Side-chain swaps in a minibinder against a pyridoxamine 5'-phosphate oxidase-related protein

The target was a pyridoxamine 5'-phosphate oxidase-related protein from Bacillales, or possibly one domain of it, with the sequence: MKIIRDRGEVDMEKLLKKSLFAHLATVEENVPRDSPVWFLWEEGKLWIIGDVNTDSFPRRIEAEPQCAVGIVEYDQRTGKVIHIGFRGAGEVVSFDQDRANRLLTRYLGADQDKWDPRFTSFGKTAILISITPETVVVRDQSYKVLE

The starting design was a 94-residue minibinder: GALEEVRDKLERYKNYKLPQDQRDKLQAYLDAPSEELEKAFIASVGFPNQGDDDDPDKDANNALYEAFMEALKTKDAALAAQIRQALSDFLAAQ

In silico complex, binder last:
């Protein structure tokens, strides 16, 4: 994995633990697709929950593993703007309930009794996408908020 | 009320064709309700809050899920049965 940064010391690991949406870019027959997804950064990979019956990105990744993932943190109040861009290969792998729970906890909190049943009712068609980054671009694009 | 809201949601998506797995699990639940079949149907609806920006199936899936949950949450047995009948009618039109 090659990390490319334009300036500063952005703590990528800390930023990737925030409950941000990722934009998963996949290709189907030379046409790009954008899928807003929740993600987990763990073991040097991005993990995404999917379902082979109700999500179309798993079959696209099986046909064309090359994908990209964009993540942006933006705070209008402070002018904070951080971009993280991943490029690499995706793979459809077996569902892992423990990993899925770690992912979901970041977005839903630790009290599973408060989770919508769709987040606790996984069947045989549930899978994970595992994305192995080849390159990671981390850019601090923050600007000054003037008085 | 709740029944009319369920009927309006299902009518909005009457031309949407559910995946066969989803239809089978909903039919199985409606034929013989159980906690196991409830969980199986909920699992078949898929993961919320994500998906392709060009996948209209997510809106239909969400509407179907909400109608199903309304049947489960409704304590009035007669009203819950009417909501289940609306789901059955929707499924039969597939």
């Amino acid at each position: 994995m090659k990390i490319i940064r334009d300036r500063g010391e952005v703590d990528m690991e800390k930023l990737l633990k925030k409950s941000l949406f990722a934009h998963l870019a996949t290709v189907e027959e030379n046409v790009p697709r954008d899928s807003p997804v929740w993600f987990l950064w763990e073991e040097g990979k991005l993990w995404i929950i999917g379902d082979v019956n109700t999500d179309s990105f798993p079959r696209r990744i099986e046909a064309e593993p090359q994908c990209a993932v964009g993540i942006v943190e933006y705070d209008q109040r402070t002018g904070k703007v951080i971009h993280i861009g991943f490029r690499g290969a995706g793979e459809v792998v077996s569902f892992d309930q423990d990993r899925a729970n770690r992912l979901l906890t970041r977005y839903l909190g630790a009290d599973q009794d408060k989770w919508d049943p769709r987040f606790t009712s996984f069947g045989k068609t549930a899978i994970l996408i595992s994305i192995t980054p080849e390159t990671v671009v981390v850019r601090d694009q923050s600007y000054k908020v003037l008085e | 009320g709740a029944l009319e809201e369920v009927r309006d949601k299902l009518e909005r998506y009457k031309n949407y064709k559910l995946p066969q797995d989803q239809r089978d699990k909903l039919q199985a639940y409606l034929d013989a309700p159980s906690e196991e079949l409830e969980k199986a149907f909920i699992a078949s609806v898929g993961f919320p809050n994500q998906g392709d920006d060009d996948d209209p199936d997510k809106d239909a899936n969400n509407a179907l899920y909400e109608a199903f949950m309304e049947a489960l949450k409704t304590k009035d047995a007669a009203l819950a049965a009417q909501i289940r009948q609306a789901l059955s009618d929707f499924l039969a039109a597939q």

The site on the target included a helical stretch, P117 to F119, flanked by D116, S121 and F122. The binder met it with its third and fourth helices. The loop between those helices ran across the target's strand residues R33 to V37 and I49, and reached a polar patch formed by D55, S56 and R60. Every structure and outcome described here was computed, and nothing said about binding was measured. Each mutant was made from the working design, the best so far, and compared with it. Swap positions always refer to the binder.

The first mutant combined D to L at position 52 with K to V at position 58, and it ranked lower. The binder's D52, in the loop, had made hydrogen bonds to the target's S35 and S56 and a salt bridge to its R60. Leucine can form neither and merely lay against the target's P36. In the fourth helix, valine gave up the lysine's salt bridge to the target's D55. New hydrogen bonds elsewhere apparently did not compensate, though the cost could not be divided between the swaps.

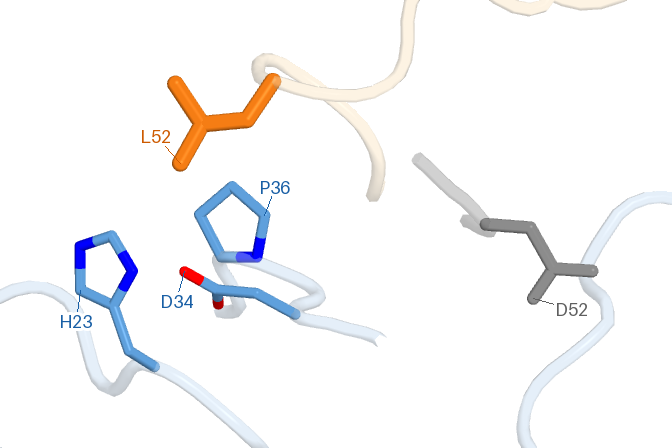
D to L at position 52 near the target's H23, D34 and P36, with the old binder laid onto the new pose, the old side chain gray, the new one orange and target residues blue. The close-ups each come from a single predicted structure, whose polar contacts are dashed; the discussion ignores those that don't recur across predictions.

With V to D at position 45, the modelled interface deteriorated. This valine in the third helix had only grazed the target's T54 and R118, whereas aspartate formed a salt bridge with R118. The contacts did not explain the decline, although aspartate is generally a poor helix former.

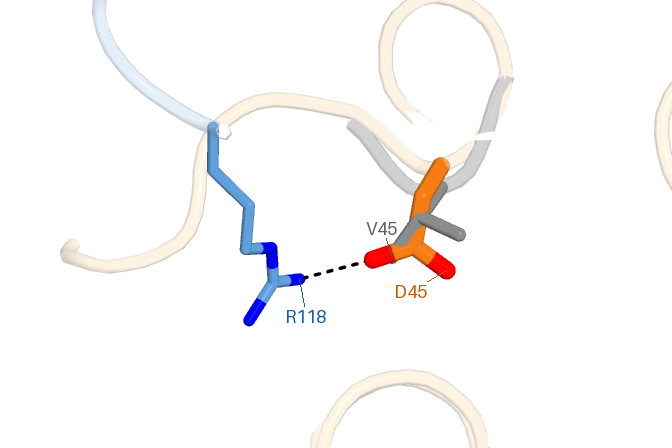
V to D at position 45, with the target's R118.

Swapping Y to R at position 65 sent the design far lower in rank. From the fourth helix, the tyrosine had hydrogen-bonded to the target's D116 and rested against both D116 and R118. The mutant could not be placed on the target with confidence. Arginine probably failed to replace the flat ring, and would also have brought a positive charge close to R118.

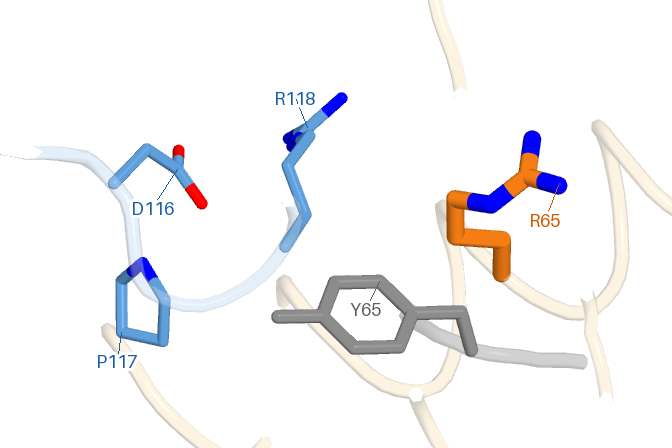
Y to R at position 65, with the target's D116, P117 and R118.

D to E at position 21 left the ranking about the same. The longer side chain, in the second helix, turned a faint contact with the target's N53 into a hydrogen bond. Such a bond may be worth little where water can satisfy both partners equally well.

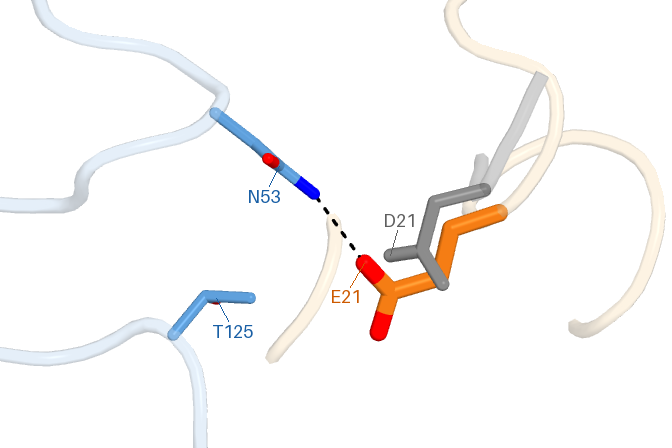
D to E at position 21, with the target's N53 and T125.

The mutant carrying S to Y at position 44 ranked lower. Serine in the third helix had brushed the target's T54, and the much larger tyrosine did no more than brush N53 and T54. Meanwhile the binder's neighbouring A43 lost its contact with the target's F122, suggesting that the ring disturbed the seating of the helix.

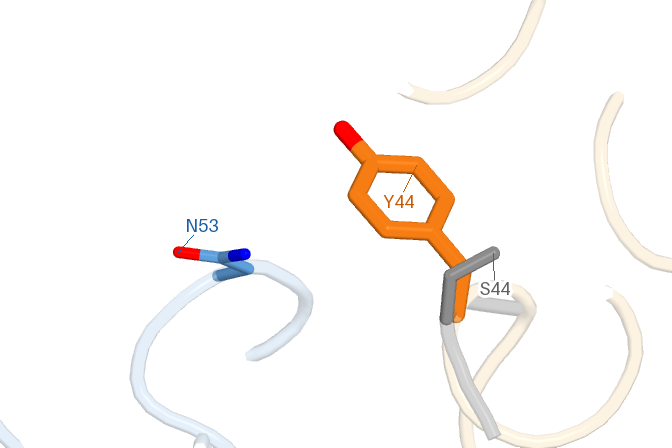
S to Y at position 44, with the target's N53.

Pairing D to N at position 54 with N to Q at position 61 made no appreciable difference. In the loop, asparagine surrendered the aspartate's salt bridge to the target's R33, while position 61 stayed marginally in touch with the target's T54. The binder's M69 gained contact with the target's P117, and its N49 lost contact with W38. The salt bridge seemed dispensable, unless a gain had masked its loss.

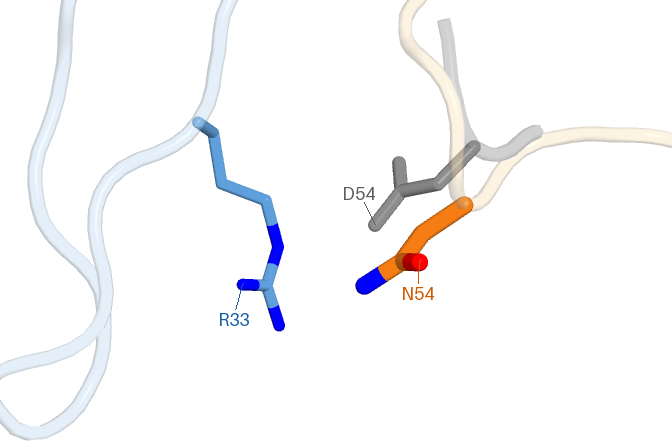
D to N at position 54, with the target's R33.

S to T at position 44, together with P to Y at position 48, also held about level. Threonine, far smaller than the tyrosine tried there, kept the serine's light contact with the target's T54. The loop proline had nestled against the target's R118 and F119, but its replacement only skimmed R118. This may have been offset by the binder's Y65 bonding to the R118 backbone and its M69 meeting the target's P117.

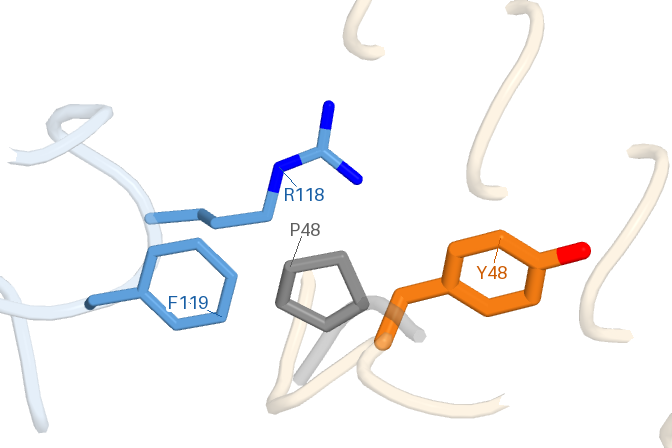
P to Y at position 48, with the target's R118 and F119.

The modelled interface improved with G to K at position 51, and this mutant became the working design. Both residues made only slight contact with the target's S35 and P36. Nearby, the binder's D52 settled against S35, and its D54 lay less closely against the target's R33. A small adjustment of the loop was possible, but the contacts offered no clear reason for the gain.

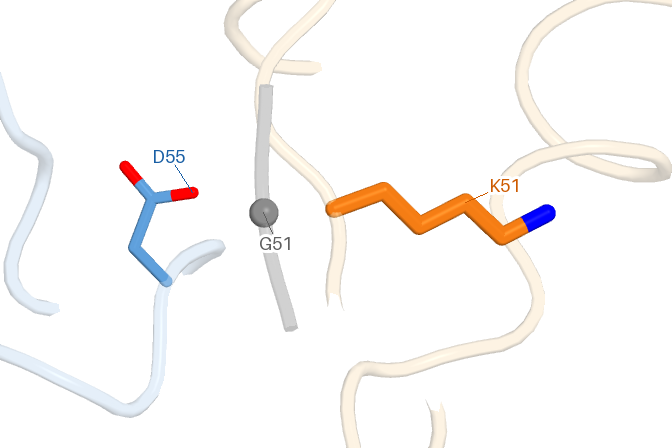
G to K at position 51, with the target's D55.

A mutant with F to L at position 47 and K to G at position 51 ranked higher and took over as the working design. The phenylalanine had reached from the loop into a hydrophobic pocket formed by the target's I49, L104, F119 and F122, and leucine kept all but L104. The binder's Q50 gained a hydrogen bond to the target's D55 and contact with its F57. Because position 51 had returned to glycine, leucine was the only difference from the starting design and accounted for the advance over it. The smaller side chain perhaps let the loop settle more closely.

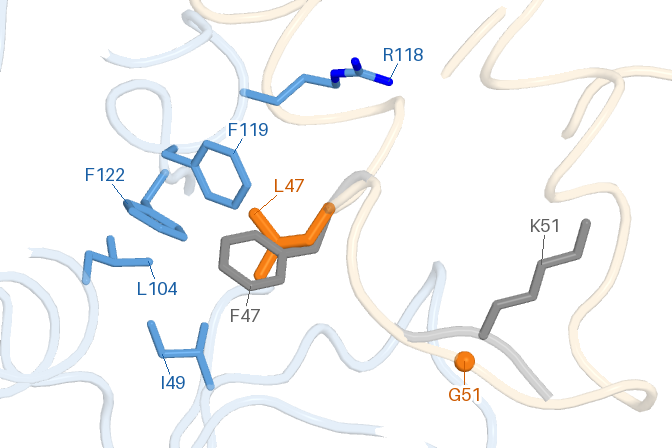
F to L at position 47 and K to G at position 51, with the target's I49, L104, R118, F119 and F122.

A to L at position 2 hardly moved the ranking. Neither residue, at the start of the first helix, made lasting contact with the target, so the added hydrophobic surface had no partner there.

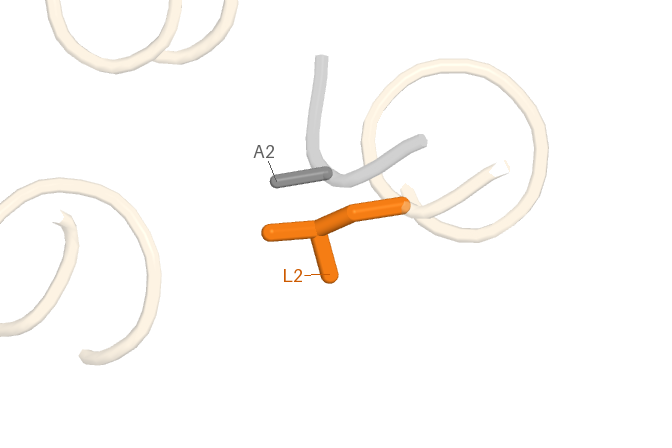
A to L at position 2, with no target residue near enough to draw.

After N to L at position 62, the modelled interface deteriorated. Asparagine in the fourth helix had hydrogen-bonded to the target's R118, which the similarly sized but nonpolar leucine scarcely contacted. Losing that bond was the likely cost, and a new salt bridge between the binder's D54 and the target's R60 did not cover it.

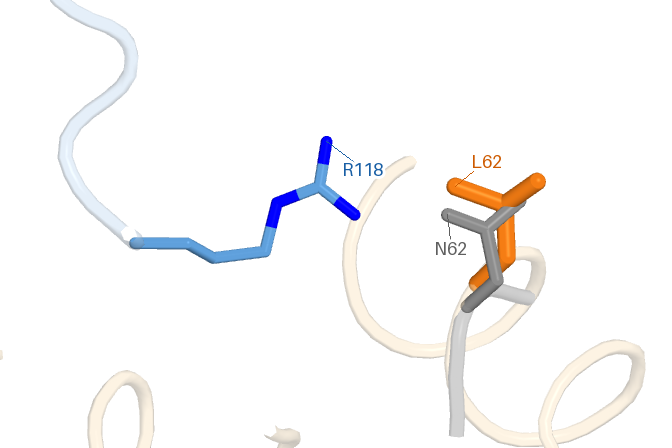
N to L at position 62, with the target's R118.

Combining I to A at position 42 with N to G at position 49 gave a mutant that ranked far lower. Isoleucine in the third helix had covered the target's P117, R118 and S121, and alanine no longer reached S121. In the loop, glycine abandoned the asparagine's contacts with the target's W38 and F119. The loop found new polar contacts with the target's P36 and R33, but the binder's Q50 left F57. Both swaps removed packing surface and glycine may have loosened the loop, so either could have been responsible.

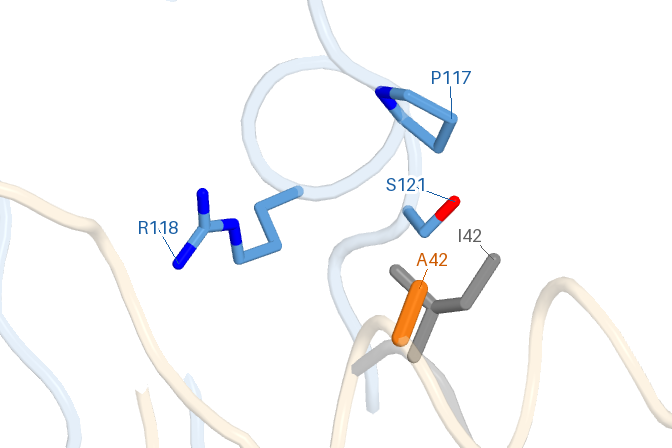
I to A at position 42, with the target's P117, R118 and S121.

The ranking was essentially unchanged by A to S at position 77. This residue in the fifth helix had no persistent contact with the target before or after the swap.

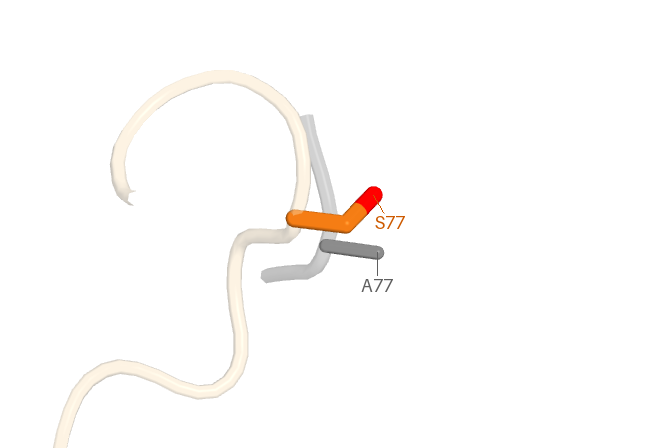
A to S at position 77, with no target residue near enough to draw.

V to Y at position 45 with D to E at position 55 ranked lower. Tyrosine lay against the target's R118 more fully than valine had, and the loop glutamate kept the hydrogen bond to the target's S56 while adding another to its backbone. However, the binder's Q50 lost the target's F57, and its K58 lost the salt bridge to the target's D55. The larger side chains may have displaced these neighbours, though neither swap was tested alone.

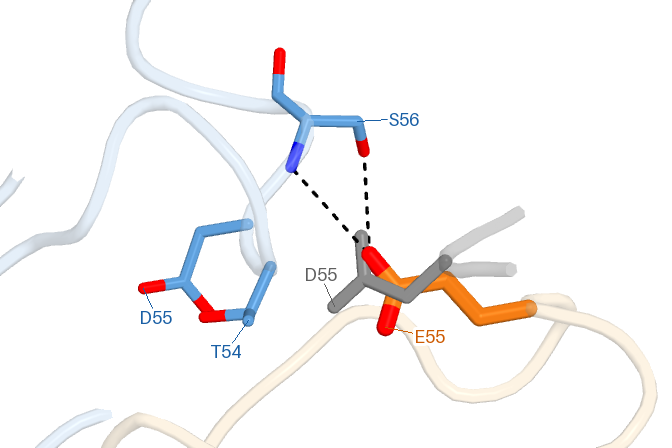
D to E at position 55, with the target's T54, D55 and S56.

The modelled interface deteriorated sharply with I to L at position 42 and M to K at position 69. Leucine, although an isomer of isoleucine, made only glancing contact with the target's P117, R118 and S121. Methionine in the fourth helix had rested on the target's P117 in the working design, whereas lysine just brushed D116. The pair thus stripped hydrophobic cover from P117, a plausible cause that could not be assigned to one swap.

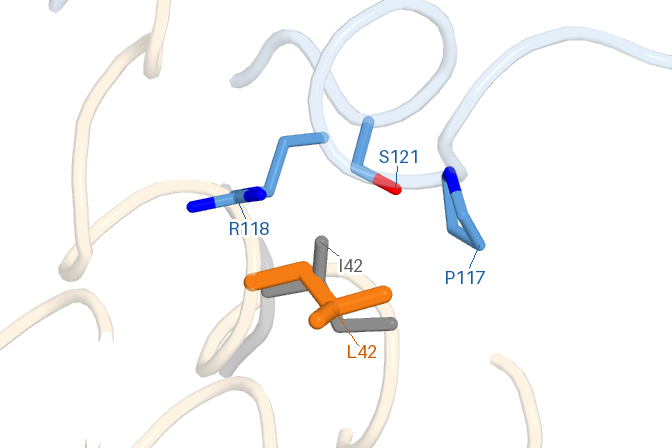
I to L at position 42, with the target's P117, R118 and S121.

Q to I at position 50 lowered the rank. The loop glutamine had lain against the target's V37 and F57 and hydrogen-bonded to its D55 and the backbone of its I49. Isoleucine held no stable contact, and the binder's N49 lost the target's F119, although two hydrogen bonds to R118 appeared elsewhere. The position seemed to need both the reach and the polar tip of glutamine.

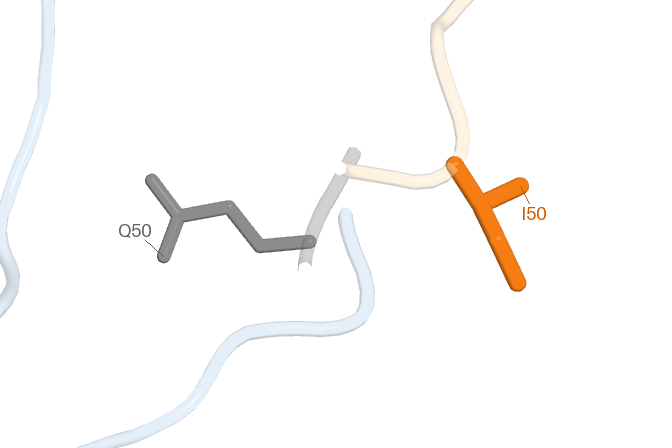
Q to I at position 50, with the old binder laid onto the new pose and no target residue near enough to draw.

The best design overall differed from the start only by F to L at position 47. It ranked far higher than the start, and its interface was predicted with confidence. Its sequence was: GALEEVRDKLERYKNYKLPQDQRDKLQAYLDAPSEELEKAFIASVGLPNQGDDDDPDKDANNALYEAFMEALKTKDAALAAQIRQALSDFLAAQ

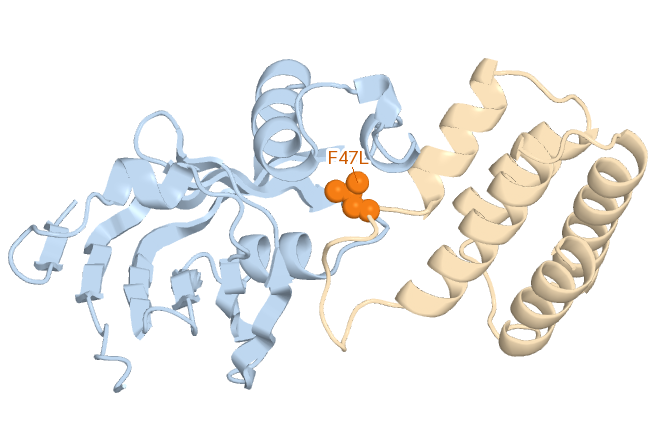
The whole final complex, with the target pale blue, the binder pale orange and the side chain that differs from the start shown as orange spheres.

The predictions favored a binder that combined closely fitting hydrophobic side chains with well-placed polar ones. Leucine was preferred to phenylalanine at position 47, against the target's I49, F119 and F122. The target's D116 to R118 stretch was best served by the ring and hydroxyl of the binder's Y65 and the amide of its N62, while the binder's Q50 needed its long polar side chain to reach the target's D55 and I49 backbone. Paired swaps suggested, less firmly, keeping the binder's I42 and M69 over the target's P117, its N49 against W38 and F119, and its charged D52 and K58 opposite the target's R60 and D55.

The predictions argued against nonpolar replacements for these hydrogen-bonding residues, arginine at position 65, a bulky ring at position 44 and aspartate at position 45. Swaps away from the site changed little, and an extra hydrogen bond or salt bridge was not in itself enough to raise a design's rank.